# Fitting a minibinder to restriction endonuclease subunit S

The surface this binder covers is a mostly helical patch of restriction endonuclease subunit S from Bacteroidales, where aromatic and aliphatic side chains lie among charged ones. The 66-residue minibinder meets it mainly through helix 1, with help from helix 3 and the loops.

Target, possibly one domain of the protein: MKLKDIIEKTISGDWGNEQYLDETPCAICCVRGADIVPIENSNFDGIPKRYVSEKSLKSRALEVGDIVIEKSGGSPTQSTGRVSYISEALIKCKSHVLCSNFCCAIRIKKVWNPKFVYYFWKYTYSVGVFFNFEGKTSGLKNLQLDNALNSIEIPDFPKTMQDSIVETLSKIETKIALNREINRNLPLSA

Starting binder: MTEKEAEFFKYSYLDVMNTIFKTGENISIKKINDLFEKTLEEVFDKDEYDSVKEAAEIFLEELRNS

A model of the two together, with the target as the first chain:
């Protein structure tokens, strides 16, 4: 089954304004590519506070289970396509969350476990698949997202198996996260 | 938790992800235990073995009870 087939919708980003303005009165937290690693470590403090229009908030607000995708950026040794999961903890902490213009988000169809899709994407990224979907213009790497979504196949496991996989991986991830300060020399996302 | 215990769970995370996404195998407590035993025997020195093994056993017991 293609990744495209399991997506309910794609949500564009809005960086907004640094300060309150009458035309952008809505305070939000804006997830960037730089926030992907901190969010994985349950550190939400560095996510910038921005201001957007009421229309933008209504159309672009992220929900628990949404997956933010870094579309632009990266480095010579790091491909585009890194992902962050919008958790219940993040939404309780920050209330209104959008992603930046260099990101987008996907909302997963309800018959899928969105955290399972997140772990599949992390695995797929870790093995180098997203290097096959990079474009480059003037020194900026860009993810060919539509090509990736139409090409990459996700295993069509039963929902109960998806849930069991998420339970196992999240428990291991918790053990790793508790020791990150001690283990700065060990990469978490190999 | 020690640096060696965290290293063990890092390897275990990768092993579990590979089992699921590369080979397509169903993941069970028995399979996780088999992966843990392999990592303990192949990656860790005998001096480190007992403390890392205890952490692995505690984690498996938590899985069984959930």

Below, residues numbered up to 66 are the binder's, and those above 100 are the target's. All structures and effects come from computation, and none has been checked by experiment. Each variant is built on and compared with the reference, the best design so far.

## 1. T2->S and K10->Q

Does the variant with T2->S and K10->Q retain, exceed or fall short of the starting design's binding? It is predicted to exceed it, and becomes the reference.

In helix 1, K10 only grazes the target's I176, whereas Q10 rests against I176 and L186. An uncharged side chain may suit these nonpolar neighbours better. Position 2 trades a faint contact with N183 for one with N179. Because the substitutions come together, neither can take the credit.

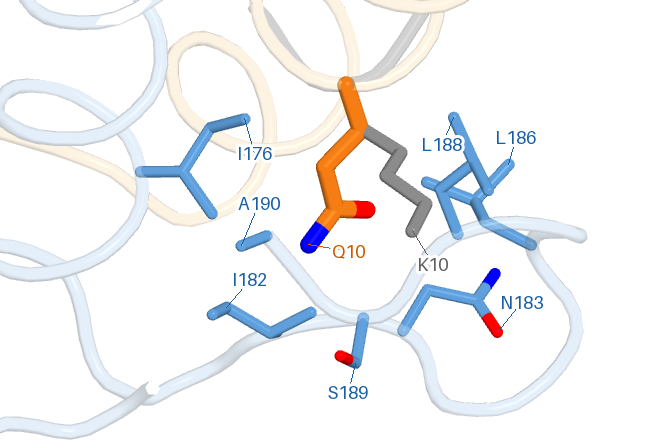
K10->Q, with the old side chain in gray, the new in orange and target residues, including I176, N183 and L186, in blue. Only one of the repeated predictions is pictured each time, with dashes for its possible hydrogen bonds; the text counts only contacts that most of the models share.

## 2. M17->L

How does M17->L change binding to the target? It boosts predicted binding and is carried forward.

Methionine at this helix 1 position touches the target's Y123 and L169. Leucine keeps both and adds Y119 and K122, so its branched shape plausibly fits better between the tyrosines. The binder's N18 and K22 also settle against Y123, although Y13 loses a hydrogen bond to E173.

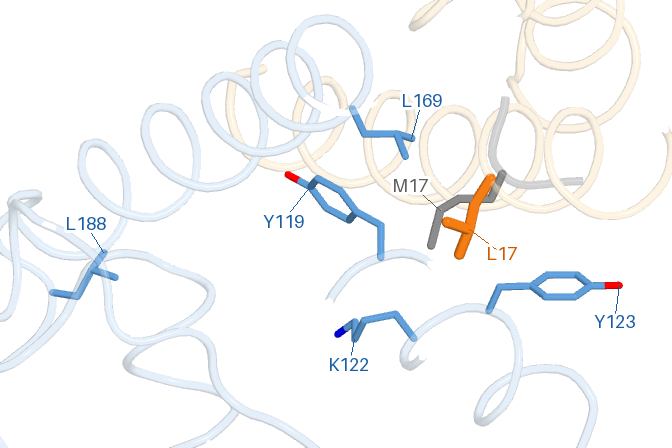
M17->L among the target's Y119, K122, Y123 and L169.

## 3. E3->K

If you ordered the E3->K variant, should you expect better or worse binding than the reference's? Far worse; computed binding drops sharply.

Either side chain, early in helix 1, merely brushes the target's N183, and L17 loses touch with K122. The charge reversal may matter, but the contacts do not explain so large a loss.

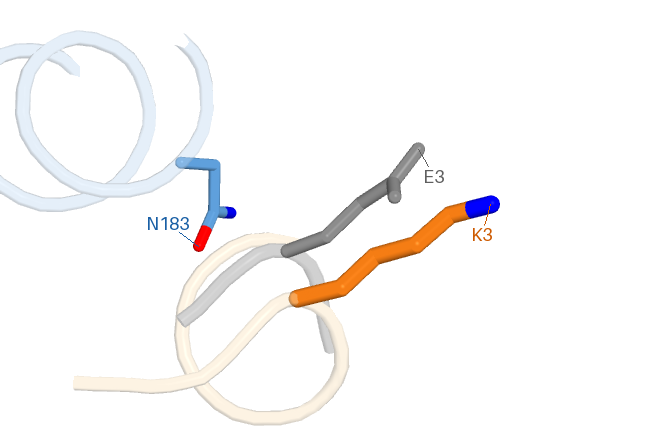
E3->K beside the target's N183.

## 4. L63->W and S66->D

How does the variant with L63->W and S66->D compare with the reference in affinity? It is predicted to fall far short.

At the binder's C-terminal end, L63 lightly touches the target's K171 and S66 hydrogen-bonds to it. Neither replacement holds a lasting contact, and the binder sits differently. The bulky ring, the added charge or both could be responsible.

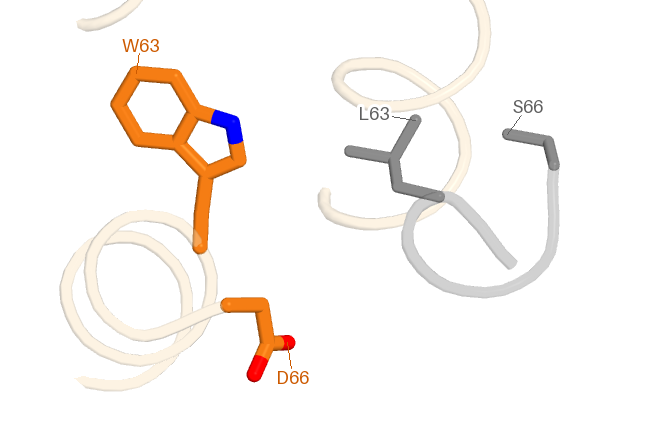
L63->W and S66->D, with the old binder laid onto the new pose.

## 5. F21->S

What would F21->S do to target engagement? It would probably weaken it greatly, according to the prediction.

F21, late in helix 1, nestles among the target's F116, Y119, F120, Y123 and P155. With serine, the binder can no longer be placed reliably. A small polar group presumably cannot stand in for a ring in this hydrophobic pocket.

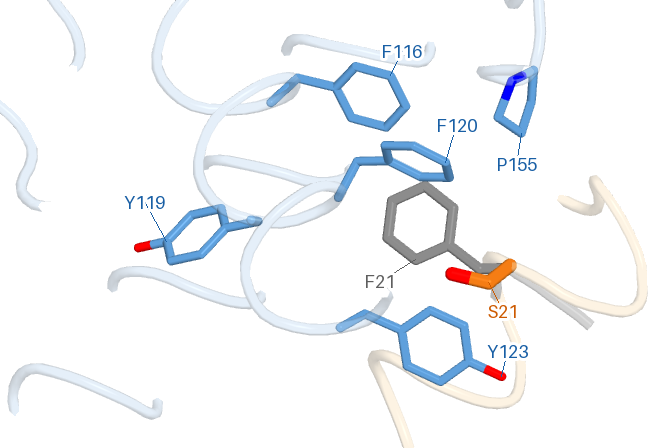
F21->S with the target's F116, Y119, F120, Y123 and P155.

## 6. K22->E

Does K22->E retain, exceed or fall short of the reference's binding? It roughly retains it in the model, and the reference stays.

Lysine and glutamate both lean on the target's Y123 from helix 1, which suggests that this contact is indifferent to the sign of the charge.

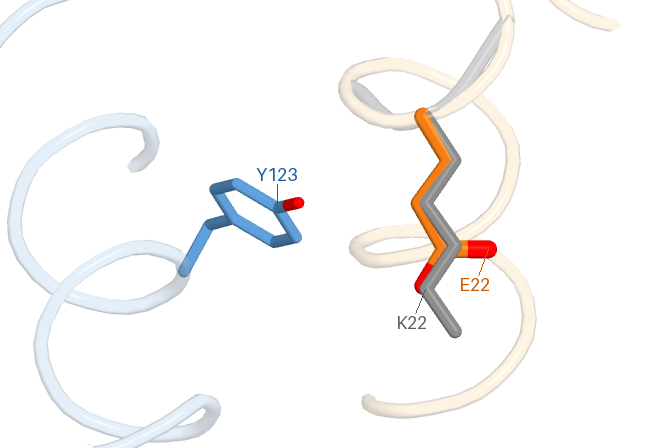
K22->E next to the target's Y123.

## 7. N26->V

How does N26->V alter binding? It erodes predicted binding.

From the loop after helix 1, N26 touches the target's M161 and I165 and hydrogen-bonds to S164. Valine lies against M161 and S164, but its side chain cannot form that bond, which may contribute to the loss in this design.

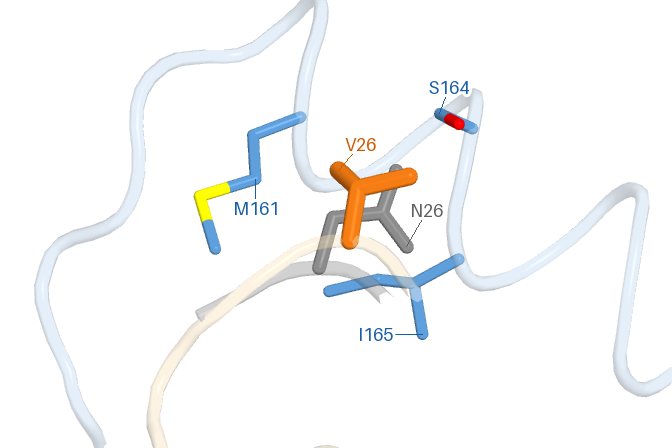
N26->V near the target's M161, S164 and I165.

## 8. K22->H and S66->G

Would a variant with K22->H and S66->G bind better or worse than the reference? Much worse; modelled binding falls steeply.

H22 scarcely reaches the target's Y123, and G66 gives up the hydrogen bond to K171. The binder's Y13 and L17 also come away from Y119. The blame cannot be divided between the two substitutions.

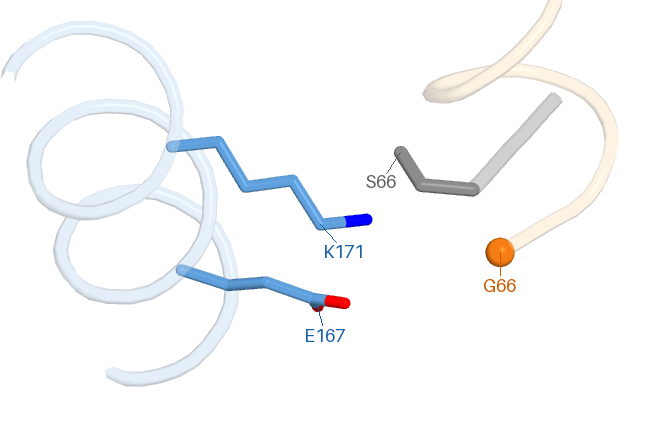
S66->G beside the target's E167 and K171.

## 9. F9->N and F21->W

Where does affinity stand after F9->N and F21->W? Its predicted value is far below the reference's.

F9 in helix 1 normally covers the target's I172, K175 and I176, while F21 fills the aromatic pocket. The variant has no trustworthy placement, so its contacts are unknown. Asparagine may give up needed hydrophobic surface, and tryptophan may crowd the pocket.

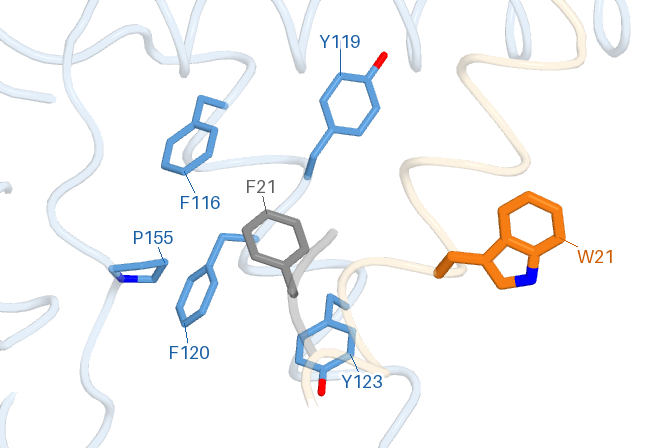
F21->W, with the variant laid onto the earlier pose, among the target's F116, Y119, F120, Y123 and P155.

## 10. F21->L

What consequence would you predict for F21->L? Much weaker engagement is expected.

Leucine still meets the target's F120, Y123 and P155 but misses F116 and Y119. A new hydrogen bond from N18 to Y123 does not compensate. Hydrophobicity alone seems insufficient here, and the pocket likely needs phenylalanine's reach and flat face.

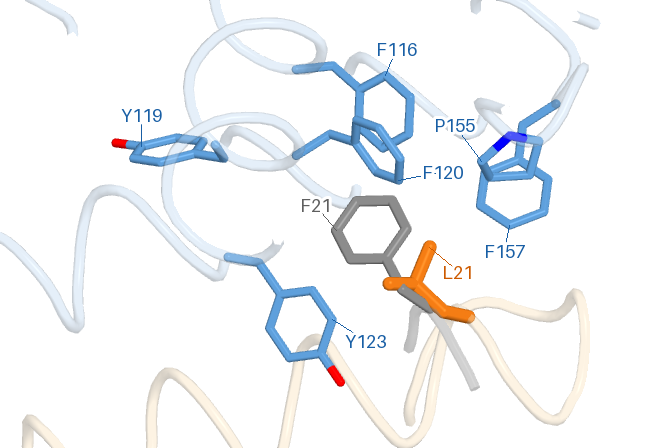
F21->L amid the target's F116, Y119, F120, Y123, P155 and F157.

## 11. V16->A and I27->L

With V16->A and I27->L, does binding match, exceed or fall short of the reference's? It falls short in the prediction.

V16 in helix 1 sits against the target's L169 and I172, whereas alanine only skims L169. In the loop, L27 gains a firmer hold on T168 and reaches L169, but L17 loses Y119 and K122. The loop's gains may fail to offset looser packing along the helix.

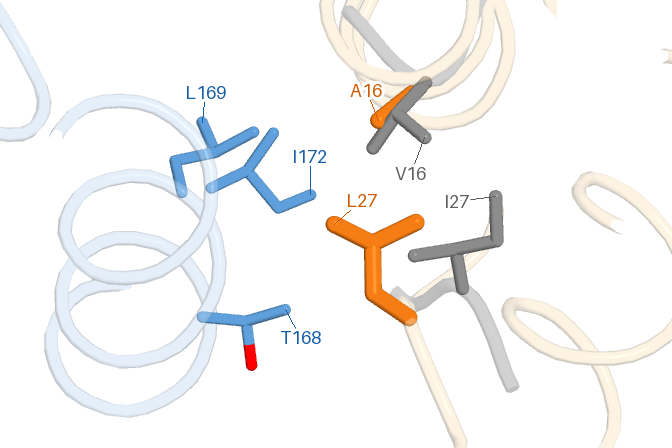
V16->A and I27->L with the target's T168, L169 and I172.

## 12. E5->I and K22->E

How do E5->I and K22->E together change binding? They raise computed binding, and both enter the reference.

E5 in helix 1 hardly meets the target's N179, while isoleucine packs against it. E22 keeps the contact with Y123. Since K22->E alone makes little difference on the same background, E5->I probably supplies the gain, perhaps through that closer packing.

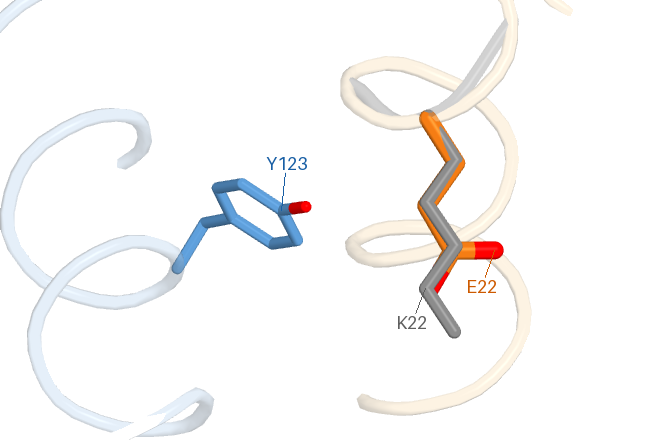
K22->E alongside the target's Y123.

## 13. S12->L and N26->V

Suppose you order S12->L with N26->V: is binding better or worse? It is predicted to be far worse.

L12 in helix 1 presses on the target's I172, which serine only grazes, and V26 again lacks the hydrogen bond to S164. An added hydrophobic contact is no guarantee of improvement, and these contacts leave the size of the drop unexplained.

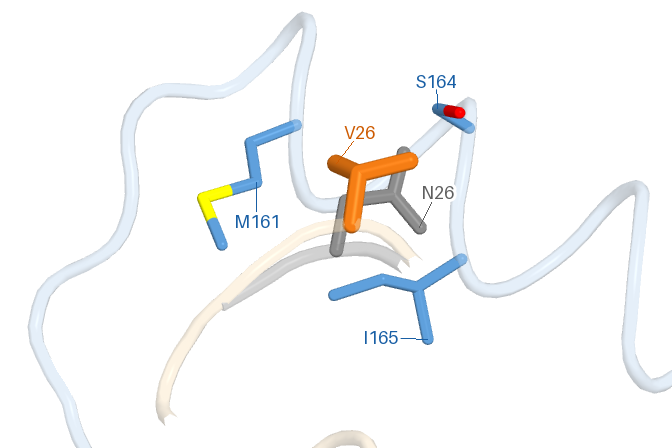
N26->V with the target's M161, S164 and I165.

## 14. K53->R

How does K53->R compare with the reference in affinity? The predictions match closely, and the substitution is not kept.

Neither side chain at this helix 3 position stays in contact with the target, and the positive charge is conserved.

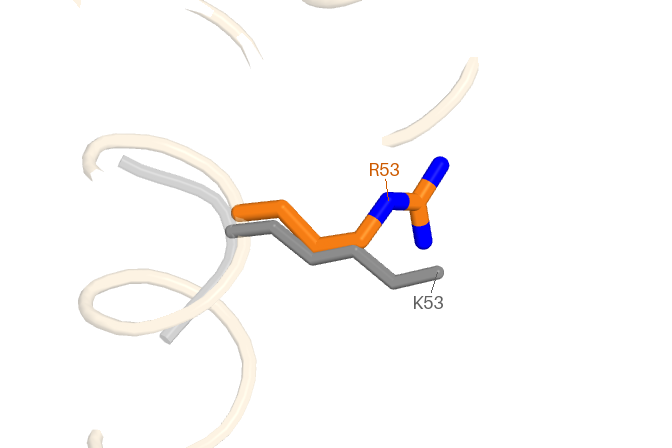
K53->R, with no target residue near enough to draw.

## 15. E25->K and I58->E

What should E25->K and I58->E do to engagement? Little change is predicted, so the reference stands.

Loop position 25 just brushes the target's F157 and M161 with either charge. Position 58 in helix 3 has no persistent contact before or after.

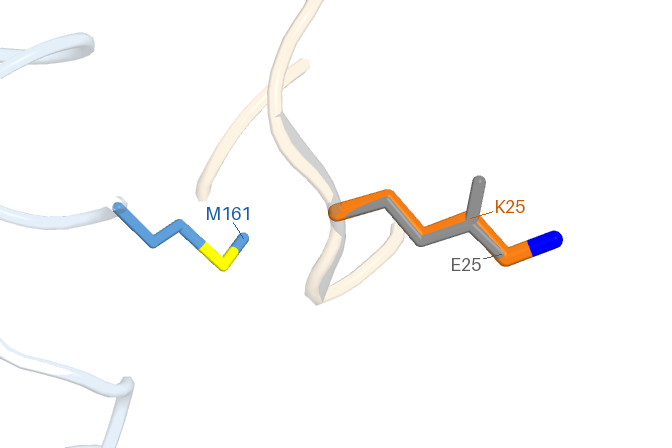
E25->K near the target's M161.

## 16. N26->V and I58->E

Does pairing N26->V with I58->E retain, exceed or fall short of the reference's binding? It approximately retains predicted binding, and is not adopted.

V26 keeps the target's M161 but loses the bond to S164, while E58 makes no stable contact. That bond therefore seems dispensable in some settings. The contacts do not reveal why valine is tolerated here.

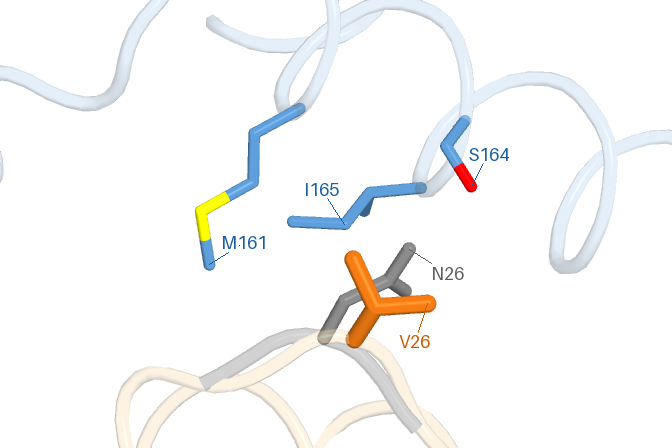
N26->V beside the target's M161, S164 and I165.

## What this target wants

The best design overall is variant 12, carrying T2->S, E5->I, K10->Q, M17->L and K22->E. It is predicted to bind far better than the start, with a confidently modelled interface.

Final binder: MSEKIAEFFQYSYLDVLNTIFETGENISIKKINDLFEKTLEEVFDKDEYDSVKEAAEIFLEELRNS

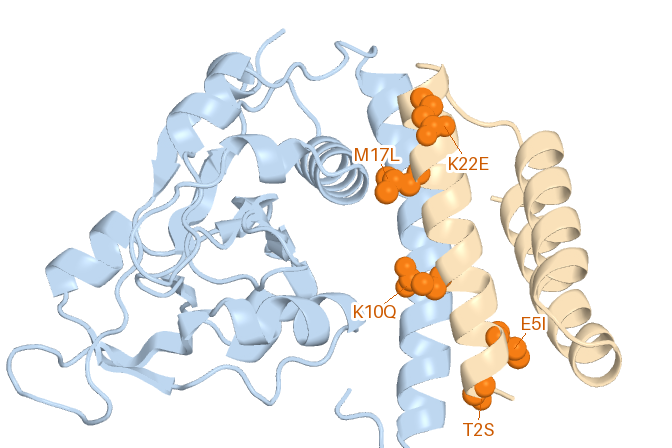
The final complex, with the target pale blue, the binder pale orange and side chains that differ from the start as orange spheres.

The predictions favor a largely hydrophobic face on helix 1. Its clearest requirement is phenylalanine at 21, in the pocket formed by the target's F116, Y119, F120, Y123 and P155. Leucine is preferred to methionine at 17, while aromatic F9 and Y13 and branched V16 and I20 cover the target's strip of I165, L169, I172 and I176. Near the binder's N-terminus, the favored combination has serine at 2 and isoleucine at 5 against N179, and glutamine at 10 hydrogen-bonding to R180.

Around that face, F59 adds aromatic packing, E62 forms a salt bridge with the target's K175, and S66 hydrogen-bonds to K171. Asparagine is the safer choice at 26, since valine never improves the prediction. Positions 22, 25, 53 and 58 tolerate the charged replacements tried.

The predictions argue against a smaller side chain at 21 or lysine at 3. They also counsel caution with asparagine at 9, leucine at 12, alanine at 16, tryptophan at 21 or 63, and replacing S66, although each of these is seen only alongside another substitution.